# A nanobody against a helical surface of nephrocystin 1

The target, nephrocystin 1: MLARRQRDPLQALRRRNQELKQQVDSLLSESQLKEALEPNKRQHIYQRCIQLKQAIDENKNALQKLSKADESAPVANYNQRKEEEHTLLDKLTQQLQGLAVTISRENITEYASFLPFFFLF

The starting nanobody (VHH): QWQLVESGGGLVQAGGSLRLSCTASGFTFSAVLMGWYRQTAGNEREWVAFIFKSGNEVYADSVKGRFTISRDNAKNTVYLQMNSLKPEDTAVYYCAAINMQEGKSSWGQGTPVTVSS

Structure prediction before any mutation:
């Protein structure tokens, strides 16, 4: 039993979410925004946004599954920690939305093709 | 709730100048990227200029050297100085505010600019 490290699935998920946060933060930098406004680089940034949104959704699903499995062995402030991760993932989603709007500089119709992707429940 | 009010639009002859203003309320102005878009007849909306929180400016190629964006954080106001105006600059000009860290944005109602030949 003690030969295997005790796994805290919530802590592992929190580390993954911090990695996502760092990647989103790098896209929100002024230098990345200037680059994303150039027509020949905008598509790459759009694709990066889509990839990050998919990873965020995977982690939301993992967090939901963790909530059901972990009812029998709570740790201190467990529910507060889970709520913090939900809040972080929602904020990262909102930040990616804002980035997509910002870099959709030529027309709103092109941006509208990404709106359903970011507004799924 | 974020509010943006544009002003300064009007009728001007080609070669003339016009200064647009956009006054913001309901958010921390120094924390946002401010910008201008324009929409011509036929419903094309086109980016014109951004000014970042740092004060750095970026412009669309069609307006470089003629338009200058600036901001006054003490007055919660962004400006667009438009010089050497052309008939193709005729549009409704919209102010935009974007908080990248919060993922929030807002637009003004627009101010019409007509450049006569």

The site spans two helical stretches of the target. One presents Leu28, Glu30, Leu33, Lys34 and Leu37, and the other Gln95, Gly98, Leu99 and Thr102, with Arg105 in the loop beyond. The binder meets them mainly through its CDR2 and CDR3 loops. Residues are numbered sequentially along each chain, not by an antibody scheme.

Every structure and binding outcome here is predicted, and none has been measured. Each round makes one change to the template, the best design so far.

## The polar margins

The first round puts lysine in place of the binder's Ser54, a CDR2 residue hydrogen-bonded to target Glu30. With lysine, the binder is predicted to grip the target worse. No reliable pose emerges. Although the charges are complementary, lysine may be too long for a spot that serine already reaches.

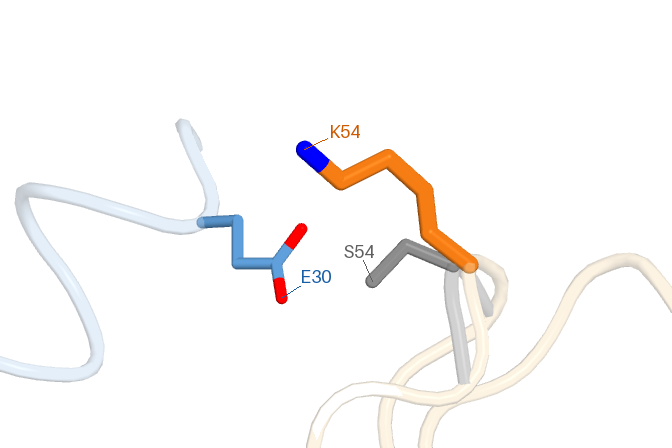
Lysine (orange) in place of binder Ser54 (gray), laid onto the template's pose, with target Glu30 (blue). Dashes in these pictures mark polar contacts in a single prediction; a bond that most other predictions lack is treated as absent in the text.

Next comes histidine in place of the binder's Glu102, in CDR3, which only grazes target Gln94. Binding is expected to decrease relative to the template. The variant cannot be placed with confidence, and so faint an original contact does not explain why.

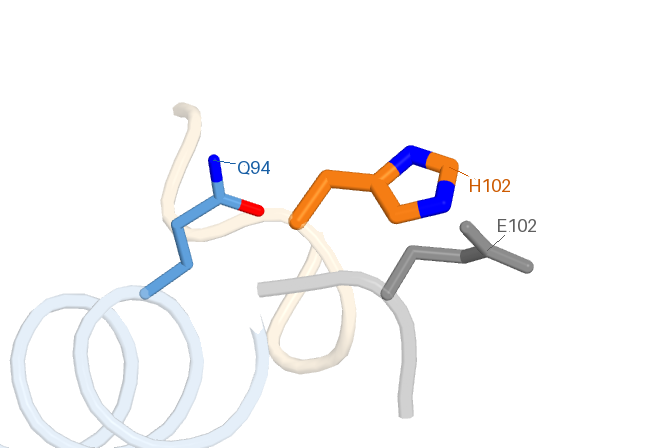
Histidine in place of binder Glu102, with target Gln94.

Tyrosine in place of the same Glu102 follows. Predicted affinity is diminished, again without a dependable pose. Both rings fare poorly, so glutamate's charge or flexibility may matter.

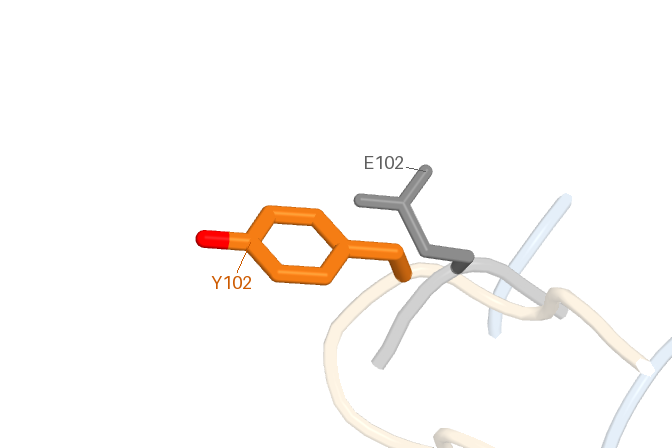
Tyrosine in place of binder Glu102.

## Where the loops meet the helices

Serine goes in place of the binder's Ile98, a CDR3 residue resting against target Thr102. The modelled grip is about the same, and the template keeps isoleucine. Serine only brushes the threonine, and binder Trp47 loses its contact with target Arg105. Hydrophobic bulk seems dispensable at position 98.

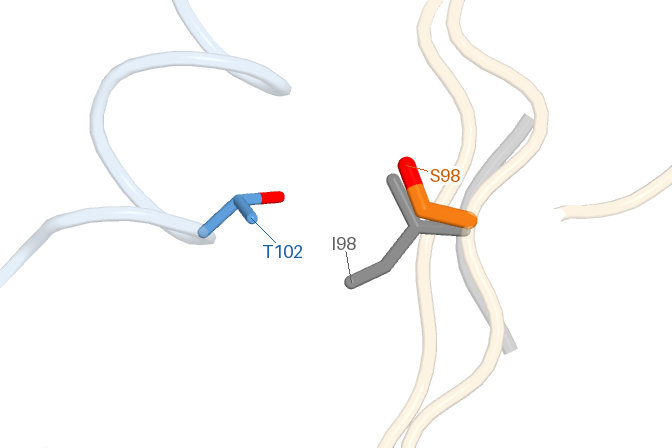
Serine in place of binder Ile98, with target Thr102.

In CDR2, arginine goes in place of Asn56, which lies against target Glu30 and hydrogen-bonds to it. Binding is expected to fall below the template's. The pose becomes uncertain, perhaps because a long cation is hard to accommodate near the target's positively charged Lys34.

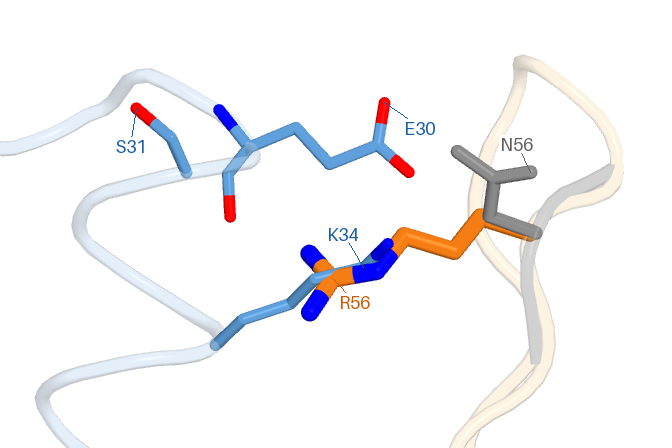
Arginine in place of binder Asn56, laid onto the template's pose, with target Glu30, Ser31 and Lys34.

The binder's Met100, in CDR3, nestles among target Leu28, Leu33, Gly98 and Leu99. With arginine in its place, computed affinity is diminished. No convincing complex forms, plausibly because burying a charge among leucines costs hydration and offers no partner in return.

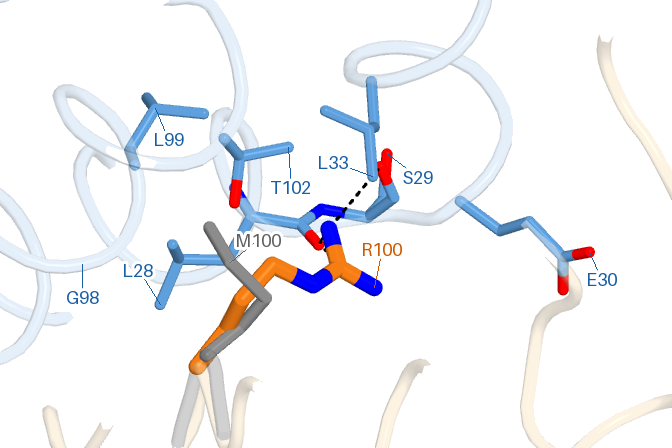
Arginine in place of binder Met100, with target residues including Leu28, Leu33, Gly98 and Leu99.

Glycine in place of the binder's Ile98 alters the residue facing target Thr102. This binder is predicted to hold the target less well, and its placement is unresolved. Since serine is tolerated, the likely trouble is extra backbone freedom or the complete absence of a side chain.

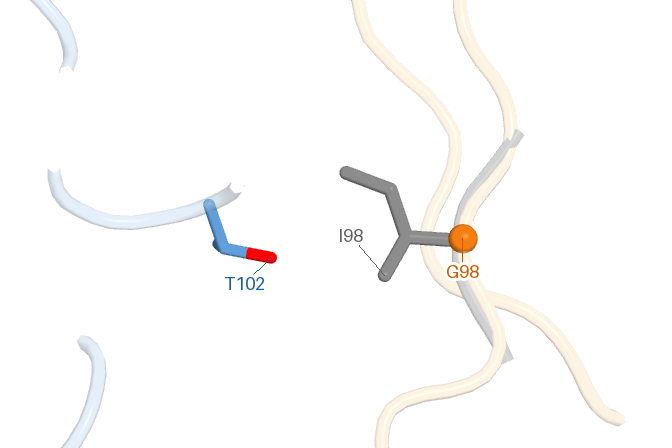
Glycine in place of binder Ile98, laid onto the template's pose, with target Thr102.

Valine then goes in place of Gln101 in CDR3, which makes a backbone hydrogen bond with target Gln95. Binding is expected to decrease, and no trustworthy pose results. A backbone bond needs no particular side chain, but valine branches close to the main chain and may bend the loop differently.

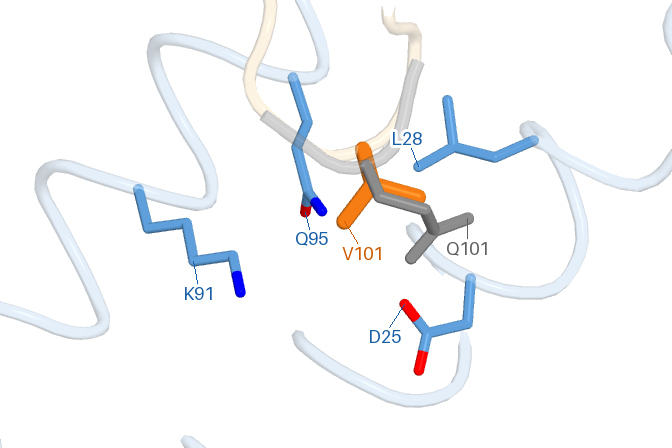
Valine in place of binder Gln101, laid onto the template's pose, with target Asp25, Leu28, Lys91 and Gln95.

## The leucine patch and target Thr102

This round puts leucine in place of Phe52, whose ring extends from CDR2 across target Glu30, Leu33 and Lys34. Predicted affinity drops below the template's. The binder has no well-defined position, which suggests that hydrophobicity alone cannot substitute for a broad, flat ring.

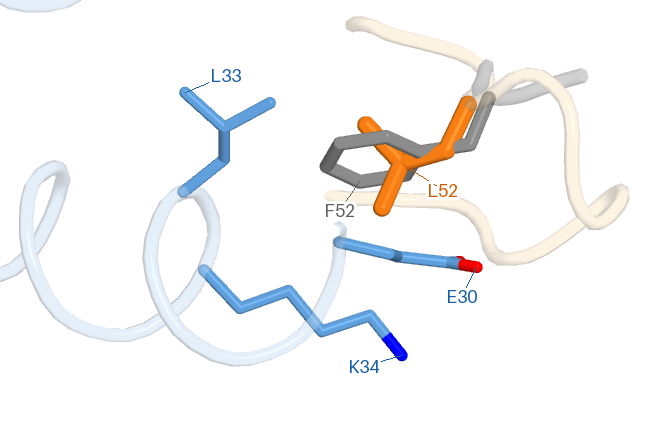
Leucine in place of binder Phe52, laid onto the template's pose, with target Glu30, Leu33 and Lys34.

Also in CDR2, Phe50 bridges the helical stretches by touching target Leu37 and Thr102. With tyrosine in its place, the binder is predicted to grip about as well, and the template stands. Tyrosine keeps both contacts and hydrogen-bonds to the threonine's backbone. That bond may merely repay the cost of taking the hydroxyl out of water.

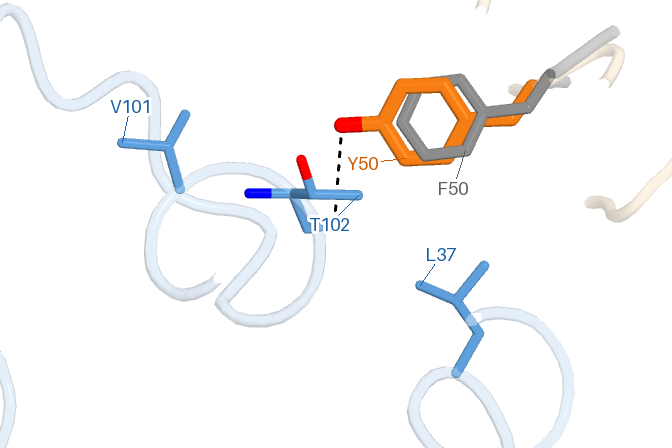
Tyrosine in place of binder Phe50, with target Leu37, Val101 and Thr102.

Tryptophan is next in place of the same Phe50. Binding is expected to increase greatly, and this variant becomes the template. The indole retains target Leu37 and Thr102 and also reaches Leu33, probably filling the space between the helices more completely. Elsewhere, binder Glu44 meets target Ile108, binder Val58 meets target Leu37, and binder Glu102 gains a backbone hydrogen bond with target Gln94.

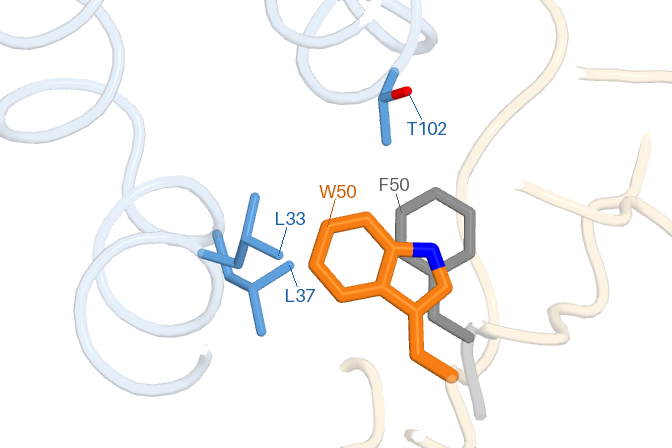
Tryptophan in place of binder Phe50, with target Leu33, Leu37 and Thr102.

Phenylalanine goes in place of the binder's Met100, which now touches target Leu28, Leu33 and Leu99. Computed affinity is roughly retained, and methionine stays. The ring keeps those leucines and adds target Thr102, which binder Ile98 ceases to touch, while binder Trp107 meets target Arg105. The patch appears to accept either large nonpolar side chain.

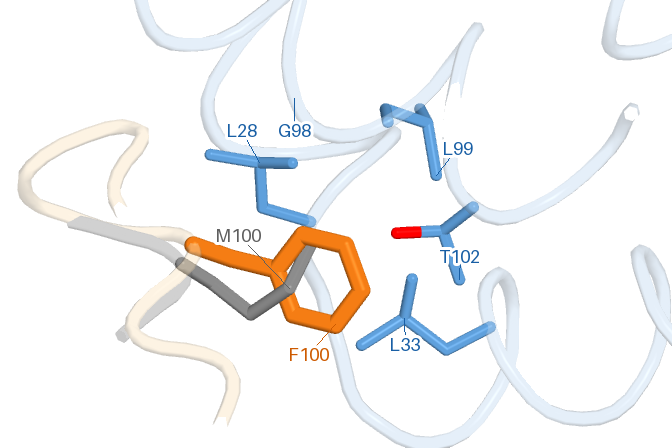
Phenylalanine in place of binder Met100, with target Leu28, Leu33, Gly98, Leu99 and Thr102.

Tyrosine in place of the binder's Phe52 adds a hydroxyl to the ring covering target Glu30, Leu33 and Lys34. The modelled grip is far worse, with no credible pose. The hydroxyl may lack room or a partner. Taken with the leucine result, this suggests a site closely matched to phenylalanine.

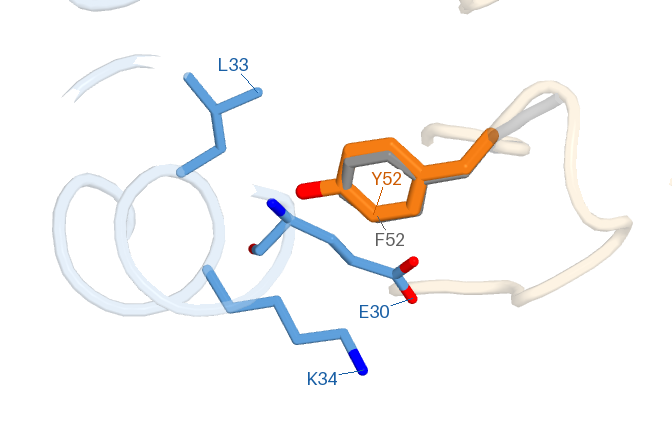
Tyrosine in place of binder Phe52, laid onto the template's pose, with target Glu30, Leu33 and Lys34.

Glutamine now goes in place of the binder's Ile98, still resting on target Thr102. Binding is expected to increase, and the change joins Trp50 in the template. Glutamine touches the same threonine, while binder Glu44 parts from target Ile108. These contacts do not explain the gain, though a polar side chain may suit the surroundings.

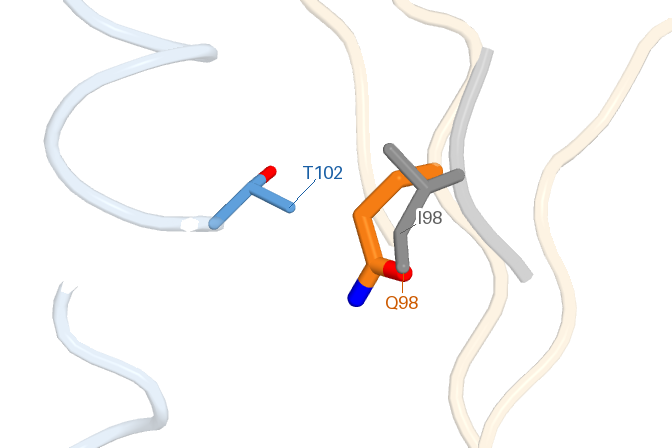
Glutamine in place of binder Ile98, with target Thr102.

On this template, arginine is tried in place of Met100, which contacts target Leu28, Leu33, Leu99 and Thr102. Predicted affinity is sharply diminished, and the pose is unreliable. The intervening changes apparently make the leucine patch no more hospitable to a charge.

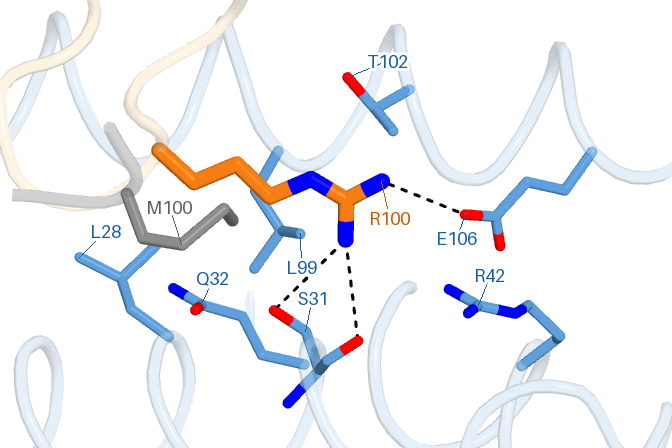
Arginine in place of binder Met100, with target residues including Leu28, Leu99 and Thr102.

## The edge at target Glu30 and Lys34

Serine goes in place of the binder's Asn56, which touches and hydrogen-bonds to target Glu30. With serine, the binder is predicted to grip better, and the change is carried forward. The hydroxyl bonds to target Lys34 instead. With binder Ser54 already serving the glutamate, a short polar residue may be more useful engaging the lysine.

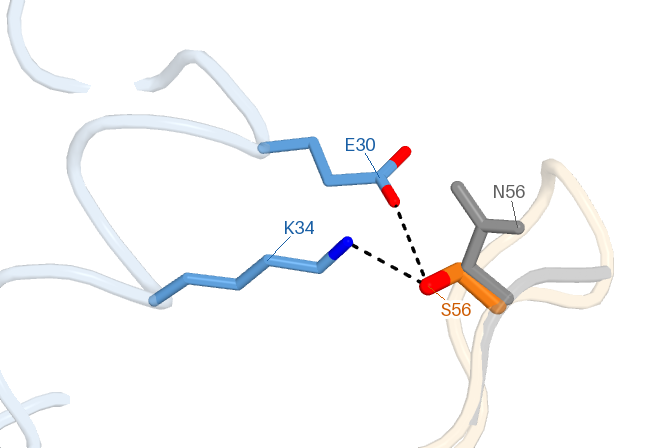
Serine in place of binder Asn56, with target Glu30 and Lys34.

Glycine then goes in place of the binder's Ser54, the hydrogen-bond partner of target Glu30. Binding is expected to decrease, so serine stays. Glycine makes no lasting contact with the target. As lysine also does worse, a short reach ending in a hydroxyl seems to be what counts.

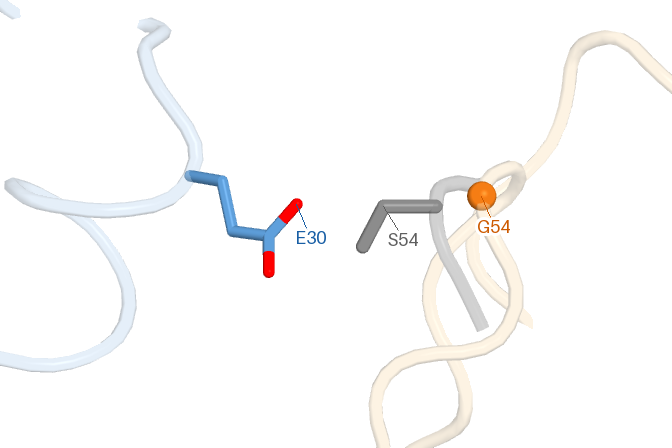
Glycine in place of binder Ser54, with target Glu30.

## The interface as a whole

The best design has tryptophan in place of Phe50, serine in place of Asn56 and glutamine in place of Ile98. It is predicted to bind far better than the start, and its interface is modelled with confidence.

Its sequence: QWQLVESGGGLVQAGGSLRLSCTASGFTFSAVLMGWYRQTAGNEREWVAWIFKSGSEVYADSVKGRFTISRDNAKNTVYLQMNSLKPEDTAVYYCAAQNMQEGKSSWGQGTPVTVSS

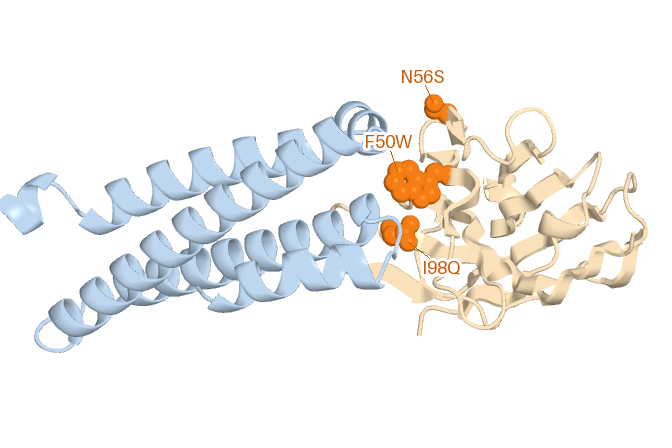
The final complex, with the target in pale blue, the binder in pale orange and the side chains that differ from the start as orange spheres.

The predictions favor a nonpolar center spanning both helical stretches of the target. Binder position 50 does best with tryptophan, the source of the largest gain. Position 52 calls for phenylalanine, and position 100 for methionine or phenylalanine against the target's leucines. Binder Trp47 and Val58 add cover over target Leu37, although neither is varied here.

Around that center, they favor polar groups of suitable reach: serine at binder positions 54 and 56, for target Glu30 and Lys34 respectively, and glutamine at 98, against target Thr102. Binder Gln101 and Glu102, which make backbone hydrogen bonds with target Gln95 and Gln94, are best kept.

They weigh against long cations at binder positions 54 and 56, despite the target's nearby glutamate, and against glycine at 54 or 98, leucine at 52, valine at 101 and histidine or tyrosine at 102. The changes most to be avoided are in the center: a hydroxyl on the ring at 52 and an arginine at 100.